# Sequence edits in a computed minibinder complex with a pyridoxamine 5'-phosphate oxidase family protein

Target, a pyridoxamine 5'-phosphate oxidase family protein from Actinomycetes (the sequence may be one domain of it): MLDAPAWADEELLAQLGEGPHVIPVSAPVRADHRTILLSLHHSRDSLARLRARPEVALLILGDDVACTARGSARVVSERMSGASDYAAVEIRVTDVDDHRAGAPDGDGLAHRVRILESLAAIRRRCQVAGATSQTR

Starting minibinder, 72 residues: GILDAIDKGKARFVLAQYFAGKNPRYRKLARRLLKELAERLKGVKTEEEAERVVDEFNEEIKEEIRKARKKQ

Predicted structure:
């Protein structure tokens, strides 16, 4: 009997239509306390997936940060000015999970508030072009 | 902190798609899945290795969905 990964929930996975899919993306830009902007190269798969299901999560990993910003995505520009191969995507963040060792499992309200407030403090809502690079 | 990582490009970013709605069970699945991916990307130093880790993780997701459906 093969062991299921710790993340798997077999009953729920059997019920999913399209399963979760992950892609690396370039550095996003924060537009306000709950809004993250990023660019996606015009590809039928990634943008079509967003239109079909707008629920997304952005995993953010650095030396002293490991967290996920969950939210809803929408295309706010089909072709970015100055980078027409890219669409601009807006994520409205509703929740943040902290994955660091010792962090509470699930949604710590105080931690989520701090992260959303920090995102808000840097208001770069109109700087979409500065976030266009993707790591591939 | 987290703000510096986003603004300075010193962090790795992965977008996860097809996370089902607001159902708490789906949210728990997504949280666990992304925590696992975060562990696998820990210590990864090159973009090429990171892409391979992400590609392999996508294949694992597909395989787990396939296995779960066969048990229906």
């Amino acid at each position: 009997m093969l062991d299921a990964p710790a993340w798997a929930d077999e009953e729920l996975l059997a019920q999913l239509g399209e399963g979760p899919h992950v892609i690396p993306v370039s550095a996003p830009v924060r537009a306000d306390h709950r809004t993250i902007l990023l660019s996606l190269h015009h590809s039928r798969d990634s943008l079509a997936r967003l239109r079909a299901r707008p629920e997304v999560a952005l995993l953010i990993l650095g030396d002293d940060v490991a967290c996920t910003a969950r939210g809803s995505a929408r295309v706010v520009s089909e072709r970015m000015s100055g980078a027409s191969d890219y669409a601009a995507v807006e994520i409205r963040v509703t929740d943040v999970d902290d994955h660091r060792a010792g962090a509470p499992d699930g949604d710590g309200l105080a931690h989520r508030v701090r992260i959303l407030e920090s995102l808000a403090a840097i208001r770069r809502r109109c700087q979409v072009a500065g976030a266009t690079s993707q790591t591939r | 902190g987290i703000l510096d990582a986003i603004d300075k490009g010193k962090a790795r970013f992965v977008l996860a798609q097809y996370f089902a709605g607001k159902n708490p069970r789906y949210r728990k699945l997504a949280r666990r899945l992304l925590k696992e991916l975060a562990e696998r990307l820990k210590g990864v130093k090159t973009e090429e290795e990171a892409e391979r880790v992400v590609d392999e993780f996508n294949e694992e997701i597909k395989e787990e969905i396939r296995k779960a459906r066969k048990k229906q």

The structures and binding effects described here were all computed, not measured.

## Round 1: V54I

Val54, on the binder's third helix, rested against target residues Val22 and Pro24. The edit made this side chain one carbon larger. V54I is expected to help, and it was carried forward. Ile54 met the same two target residues, so the likely benefit was a little more apolar surface against an apolar patch.

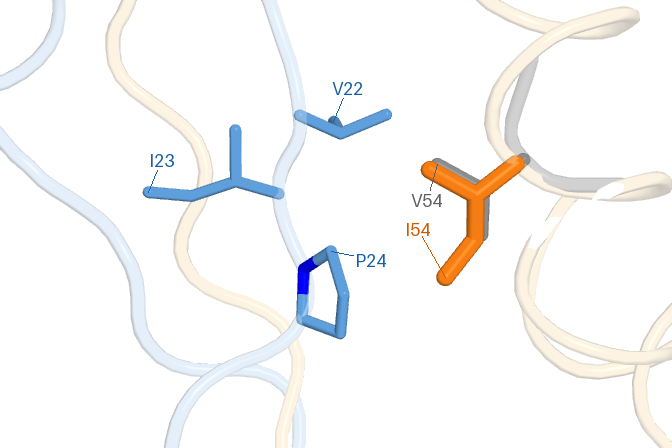
Close-up of V54I with target residues Val22, Ile23 and Pro24; the old side chain is gray, the new one orange and the target blue. Only one of the repeated predictions is pictured each time, with dashes for its possible hydrogen bonds; the description keeps to bonds found in a majority of the models.

## Round 2: L34F

Leu34, on the binder's second helix, sat against target Thr68. The edit replaced it with an aromatic ring. Against the best design so far, L34F is disfavored by the calculation, and Leu34 was kept. Phe34 still met Thr68 and also reached target Ala57, so the contacts do not explain the loss. The bulkier ring may simply have fitted less well.

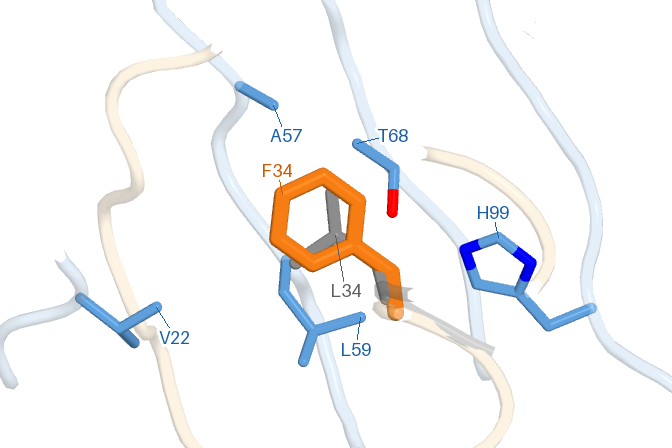
Close-up of L34F with target residues Val22, Ala57, Leu59, Thr68 and His99.

## Round 3: A16M

Ala16 lay in the binder's strand, where its backbone hydrogen-bonded with the backbone of target Ala57. Its small side chain had no listed contact of its own. The edit put a long, flexible, apolar side chain there. A16M is predicted to be helpful, and it joined V54I in the best design so far. The backbone bond remained, while Met16 now lay against target Pro20 and Val22. Filling space beside these apolar residues is the probable reason.

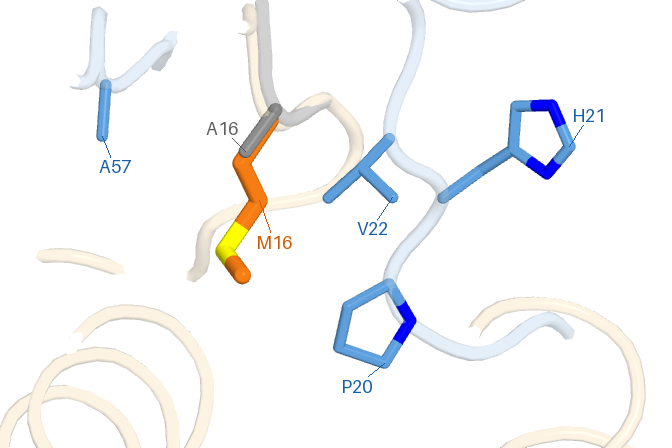
Close-up of A16M with target residues Pro20, His21, Val22 and Ala57.

## Round 4: L3Q + F57R + I61L

Three binder positions changed together. Leu3, on the first helix, lightly touched target Ala121 and Ile122. On the third helix, Phe57 lightly touched target Trp7 and Val22, and Ile61 lay against Trp7. The calculation strongly disfavored the combination, and none of it was kept. Gln3 and Arg57 held no lasting contact, and Leu61 met Pro20 instead of Trp7. The whole binder also moved on the target, and binder Phe13 lost its contacts with Val25 and Pro28. Swapping two apolar side chains for polar ones may have contributed, but the three effects cannot be separated.

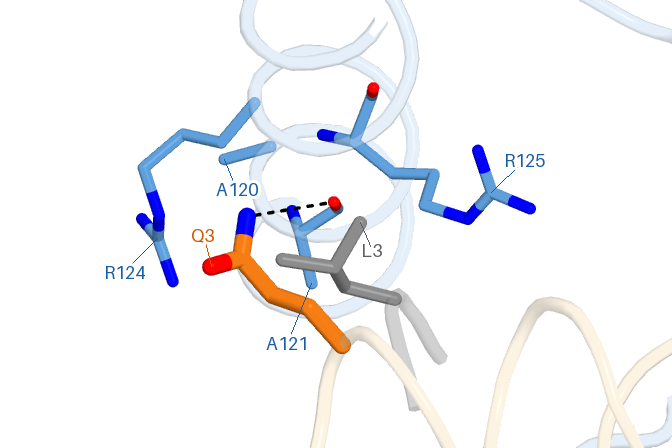
Close-up of L3Q, with the old binder laid onto the new pose, and target residues Ala120, Ala121, Arg124 and Arg125.

## Round 5: I65V

Ile65, on the binder's third helix, sat between target Leu13 and Leu16. The edit trimmed it by one carbon. I65V is predicted to be harmless, with no real gain or loss, so Ile65 stayed. Val65 kept Leu13 but no longer reached Leu16. It remained apolar, which probably preserved most of what mattered here.

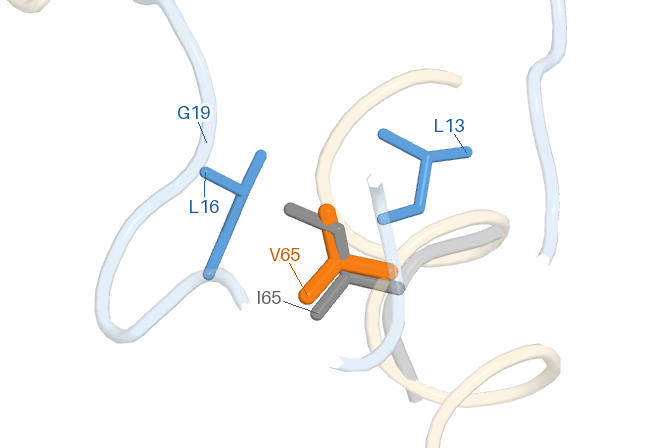
Close-up of I65V with target residues Leu13, Leu16 and Gly19.

## Round 6: Y18V

Tyr18, in the loop after the binder's strand, hydrogen-bonded to target Glu18 and lay against Glu18, Arg49 and Arg53. The edit removed both its ring and its hydroxyl. Y18V is expected to hurt, and the tyrosine was retained. Val18 turned to target Glu55, partly through a backbone hydrogen bond, while neighboring binder Phe19 lost contacts with Glu55, Val56 and Arg70. Valine's side chain cannot hydrogen-bond, which may be why it served poorly among these charged residues.

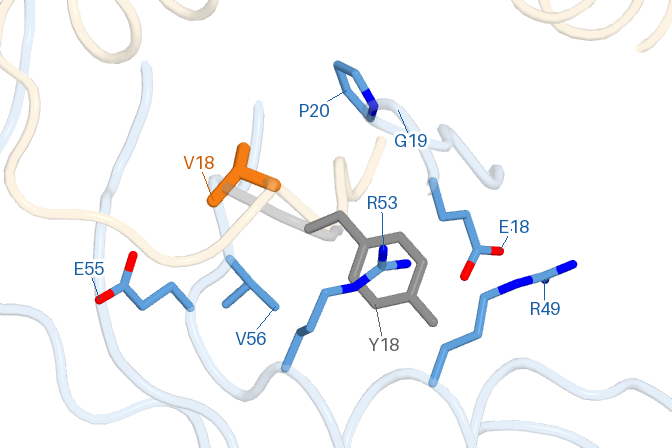
Close-up of Y18V with target residues Glu18, Gly19, Pro20, Arg49, Arg53, Glu55 and Val56.

## Round 7: L33M

Leu33, on the binder's second helix, lay against target Trp7 and Pro20. The edit exchanged one apolar side chain for another of similar size. The calculation saw little difference from the best design so far, and Leu33 stayed for the moment. Met33 met the same two target residues, which fits the flat result. Nearby, binder Tyr18 swung from Glu18, Arg49 and Arg53 to Glu55.

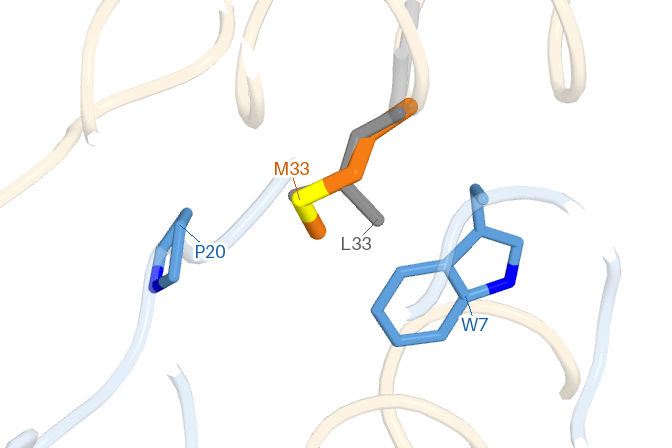
Close-up of L33M with target residues Trp7 and Pro20.

## Round 8: Q17D + L33M

L33M returned, now with a change in the strand. Gln17 paired backbone to backbone with target His21, and its side chain hydrogen-bonded to the backbone of Ser46 and touched Arg49. Leu33 again lay against Trp7 and Pro20. The pair is favored by the calculation, and both edits were carried forward. Asp17 formed a salt bridge with target Arg53, and its side chain hydrogen-bonded to the backbone of His21. Because L33M alone had changed little, Q17D, or the two together, probably brought the gain. Opposite charges at Asp17 and Arg53 offer one plausible reason.

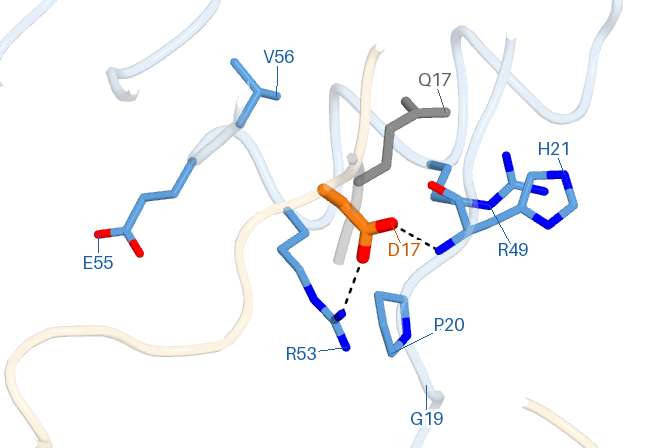
Close-up of Q17D with target residues Gly19, Pro20, His21, Arg49, Arg53, Glu55 and Val56.

## Round 9: V14I

Val14, in the binder's strand, rested against target Val22 and Leu59 and shared a backbone hydrogen bond with Leu59. The edit added one carbon. V14I is predicted to be harmless but no improvement, and Val14 remained. Ile14 made the same contacts as before. The extra carbon apparently found nothing new to touch.

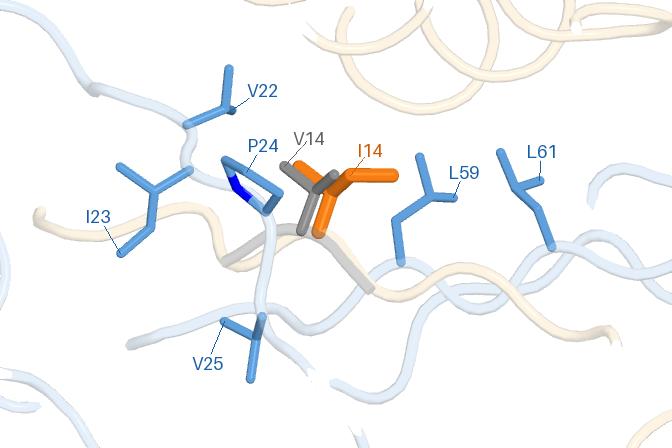
Close-up of V14I with target residues Val22, Ile23, Pro24, Val25, Leu59 and Leu61.

## Round 10: M16L + F19L + L41W

Met16 lay against target Pro20 and Val22, with its backbone bonded to Ala57. Phe19, in the following loop, touched Leu16, Pro20 and Arg53, and Leu41, on the second helix, met Leu61. All three binder residues changed at once. The set is expected to hurt badly, and it was dropped. The modelled complex was too uncertain to read contacts from, so neither a cause nor a single culprit can be named.

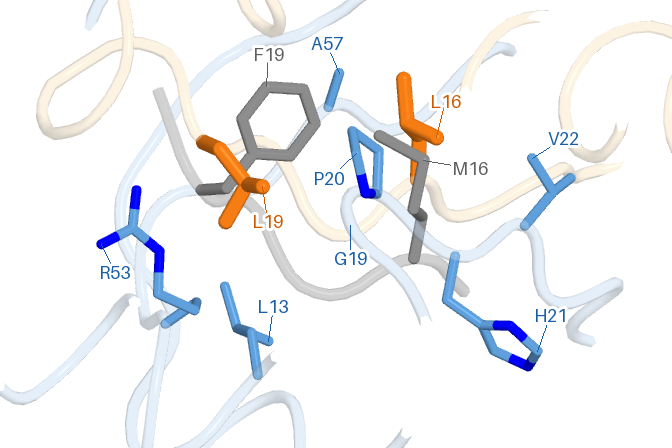
Close-up of M16L and F19L with target residues Leu13, Gly19, Pro20, His21, Val22, Arg53 and Ala57.

## Round 11: Y18V + A30Y

In the best design so far, Tyr18 hydrogen-bonded to target Arg70, paired through its backbone with Glu55 and also touched Val56. Ala30, on the binder's second helix, had no lasting contact with the target. Together the edits came out level with the best design so far and were not adopted. Val18 kept Glu55 and Val56 but lost Arg70, while Tyr30 reached Pro20. That new contact may have offset the loss at position 18, though A30Y was not tested alone.

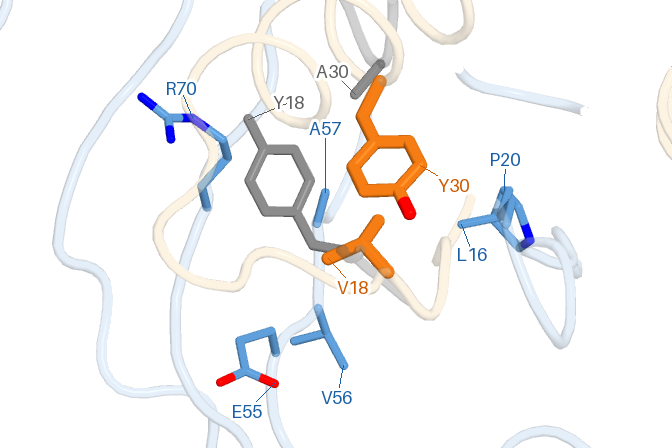
Close-up of Y18V and A30Y with target residues Leu16, Pro20, Glu55, Val56, Ala57 and Arg70.

## Round 12: R31K + E51D

Arg31, on the binder's second helix, formed a salt bridge with target Asp97, and its side chain hydrogen-bonded to the backbone of Asp98. Glu51, on the third helix, only grazed Pro24. The two edits kept the charge at each position. They are predicted to be harmless together, and the original residues stayed. Lys31 made only light contacts with Asp97, Asp98, His99 and Asp105, and Asp51 still grazed Pro24. Keeping a positive charge near the acidic residues may have been enough.

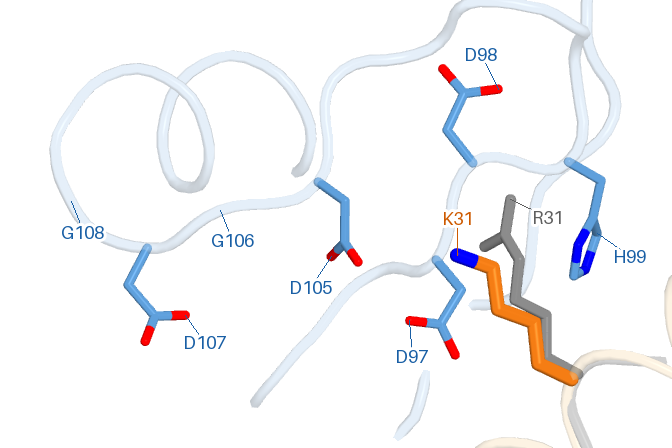
Close-up of R31K with target residues Asp97, Asp98, His99, Asp105, Gly106, Asp107 and Gly108.

## Round 13: K71F

Lys71, near the end of the binder's third helix, formed a salt bridge with target Glu10. The edit replaced its charge with an aromatic ring. K71F is expected to make no real difference, and Lys71 was left in place. Phe71 had no lasting contact with the target. The salt bridge to Glu10 therefore seems to count for little in the prediction.

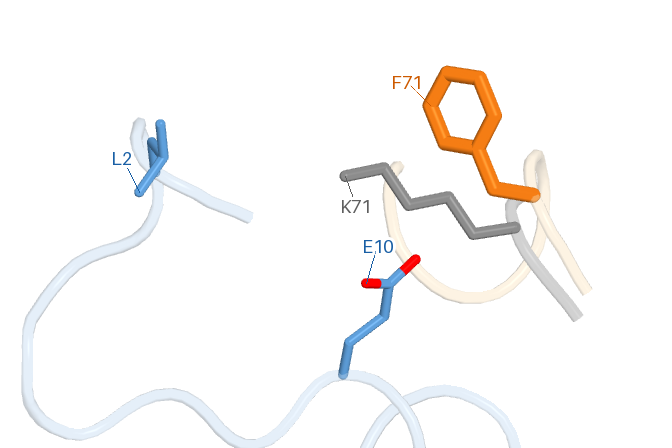
Close-up of K71F with target residues Leu2 and Glu10.

## Round 14: I61L + K71T

Ile61 lay against target Trp7 and Pro20, and Lys71 again bridged to Glu10. Both sit on the binder's third helix. The combination is predicted to be harmful, and neither edit was kept. Leu61 met the same two residues, Thr71 met none, and the binder shifted, costing Asp17 its salt bridge with Arg53. Since K71F had been harmless, losing the Glu10 contact is unlikely to be the whole story. Suspicion falls on I61L, but it was not isolated.

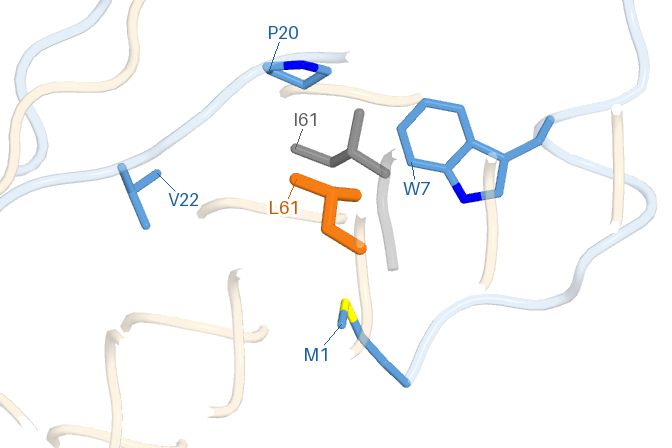
Close-up of I61L with target residues Met1, Trp7, Pro20 and Val22.

## Round 15: I2P + D17T + A20D

Asp17 held its salt bridge with target Arg53 and touched Pro20. Ile2, on the binder's first helix, and Ala20, in the loop after the strand, had no lasting target contact. The three edits together are favored by the calculation, and all were carried forward. Thr17 paired backbone to backbone with His21 and lay against Arg49, Asp20 grazed Arg53, and Pro2 touched nothing. Tyr18 returned to Glu18, Arg49 and Arg53. Threonine generally suits strands, which may have helped, but the gain cannot be assigned to any one edit.

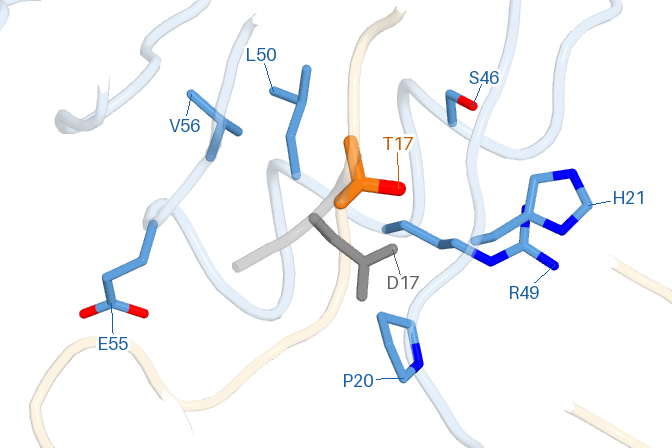
Close-up of D17T with target residues Pro20, His21, Ser46, Arg49, Leu50, Glu55 and Val56.

## Round 16: Y18H

Tyr18 now rested against target Glu18, Arg49 and Arg53. The edit kept an aromatic ring but made it smaller. Y18H is predicted to be harmless, about level with the best design so far, and Tyr18 stayed. His18 held Glu18 and Arg49 but let go of Arg53. A polar aromatic ring appears to be sufficient here.

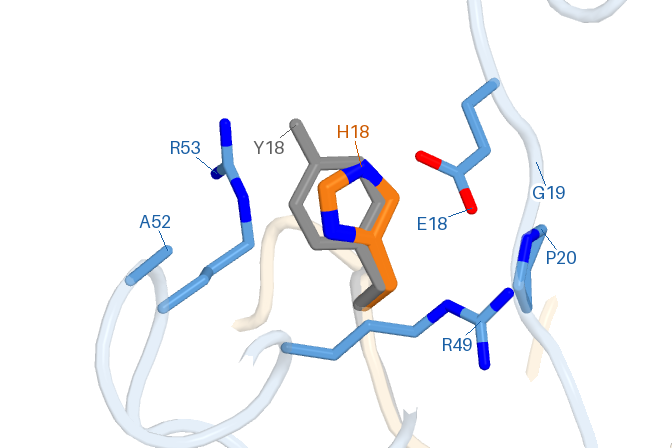
Close-up of Y18H with target residues Glu18, Gly19, Pro20, Arg49, Ala52 and Arg53.

## Round 17: M16A

Met16 lay against target Pro20 and Val22, and its backbone bonded to Ala57. The edit cut the side chain back to a single methyl group. M16A is disfavored by the calculation, so Met16 remained. Ala16 kept the backbone bond but lost both side-chain contacts, and Tyr18 lost Glu18 and Arg49. Losing apolar surface beside Pro20 and Val22 is the likely reason, mirroring round 3.

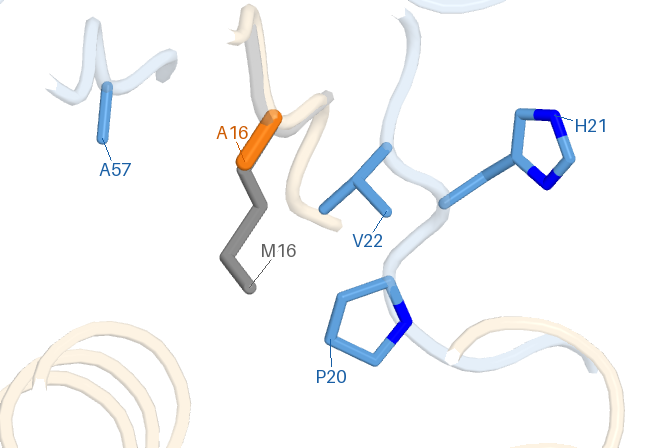
Close-up of M16A with target residues Pro20, His21, Val22 and Ala57.

## The final design

The best design overall was the one from round 15. It differs from the start by I2P + A16M + Q17T + A20D + L33M + V54I and is predicted to bind far better than the starting design.

Final minibinder: GPLDAIDKGKARFVLMTYFDGKNPRYRKLARRMLKELAERLKGVKTEEEAERVIDEFNEEIKEEIRKARKKQ

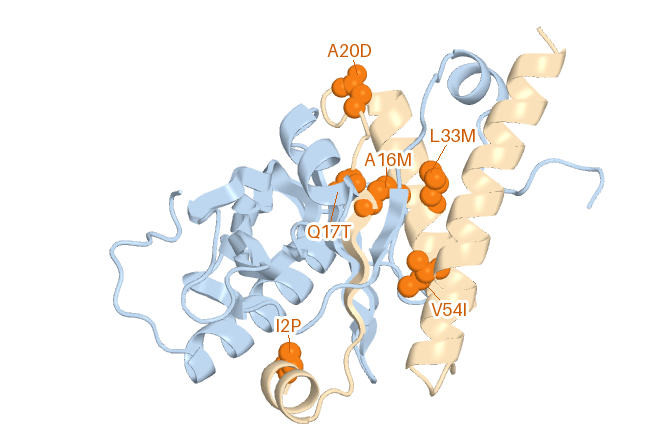
The whole final complex, with the target pale blue, the binder pale orange and the side chains that differ from the start shown as orange spheres.

## What this target wants from a binder

The modelled interface is carried by a binder strand, residues 12 to 17, that pairs with the target's backbone, flanked by helices 2 and 3. The predictions favor apolar side chains where the binder meets Pro20, Val22 and Pro24. Position 16 gives the clearest lesson: methionine was preferred to alanine in both directions. Position 54 favored isoleucine over valine.

Not every apolar position rewards more bulk. Phenylalanine was disfavored at position 34, where leucine is the better choice, and an extra carbon at position 14 gained nothing. Position 33 accepted leucine or methionine against Trp7 and Pro20, and position 65 accepted isoleucine or valine.

Near Glu18, Arg49 and Arg53, position 18 suits tyrosine or histidine. Valine was disfavored there alone, though it was tolerated alongside A30Y in a different background. At position 17, aspartate and then threonine each arrived in a favored group, so a salt bridge to Arg53 is not essential, and neither residue's own share is certain.

A positive charge at position 31 suits the acidic stretch around Asp97, and lysine served about as well as arginine. The salt bridge from Lys71 to Glu10 looks dispensable.

Some cautions rest on combined edits only. It seems wise to avoid polar replacements at positions 3 and 57, leucine at position 61, and simultaneous changes at 16, 19 and 41, but no single edit in those groups was shown to be at fault.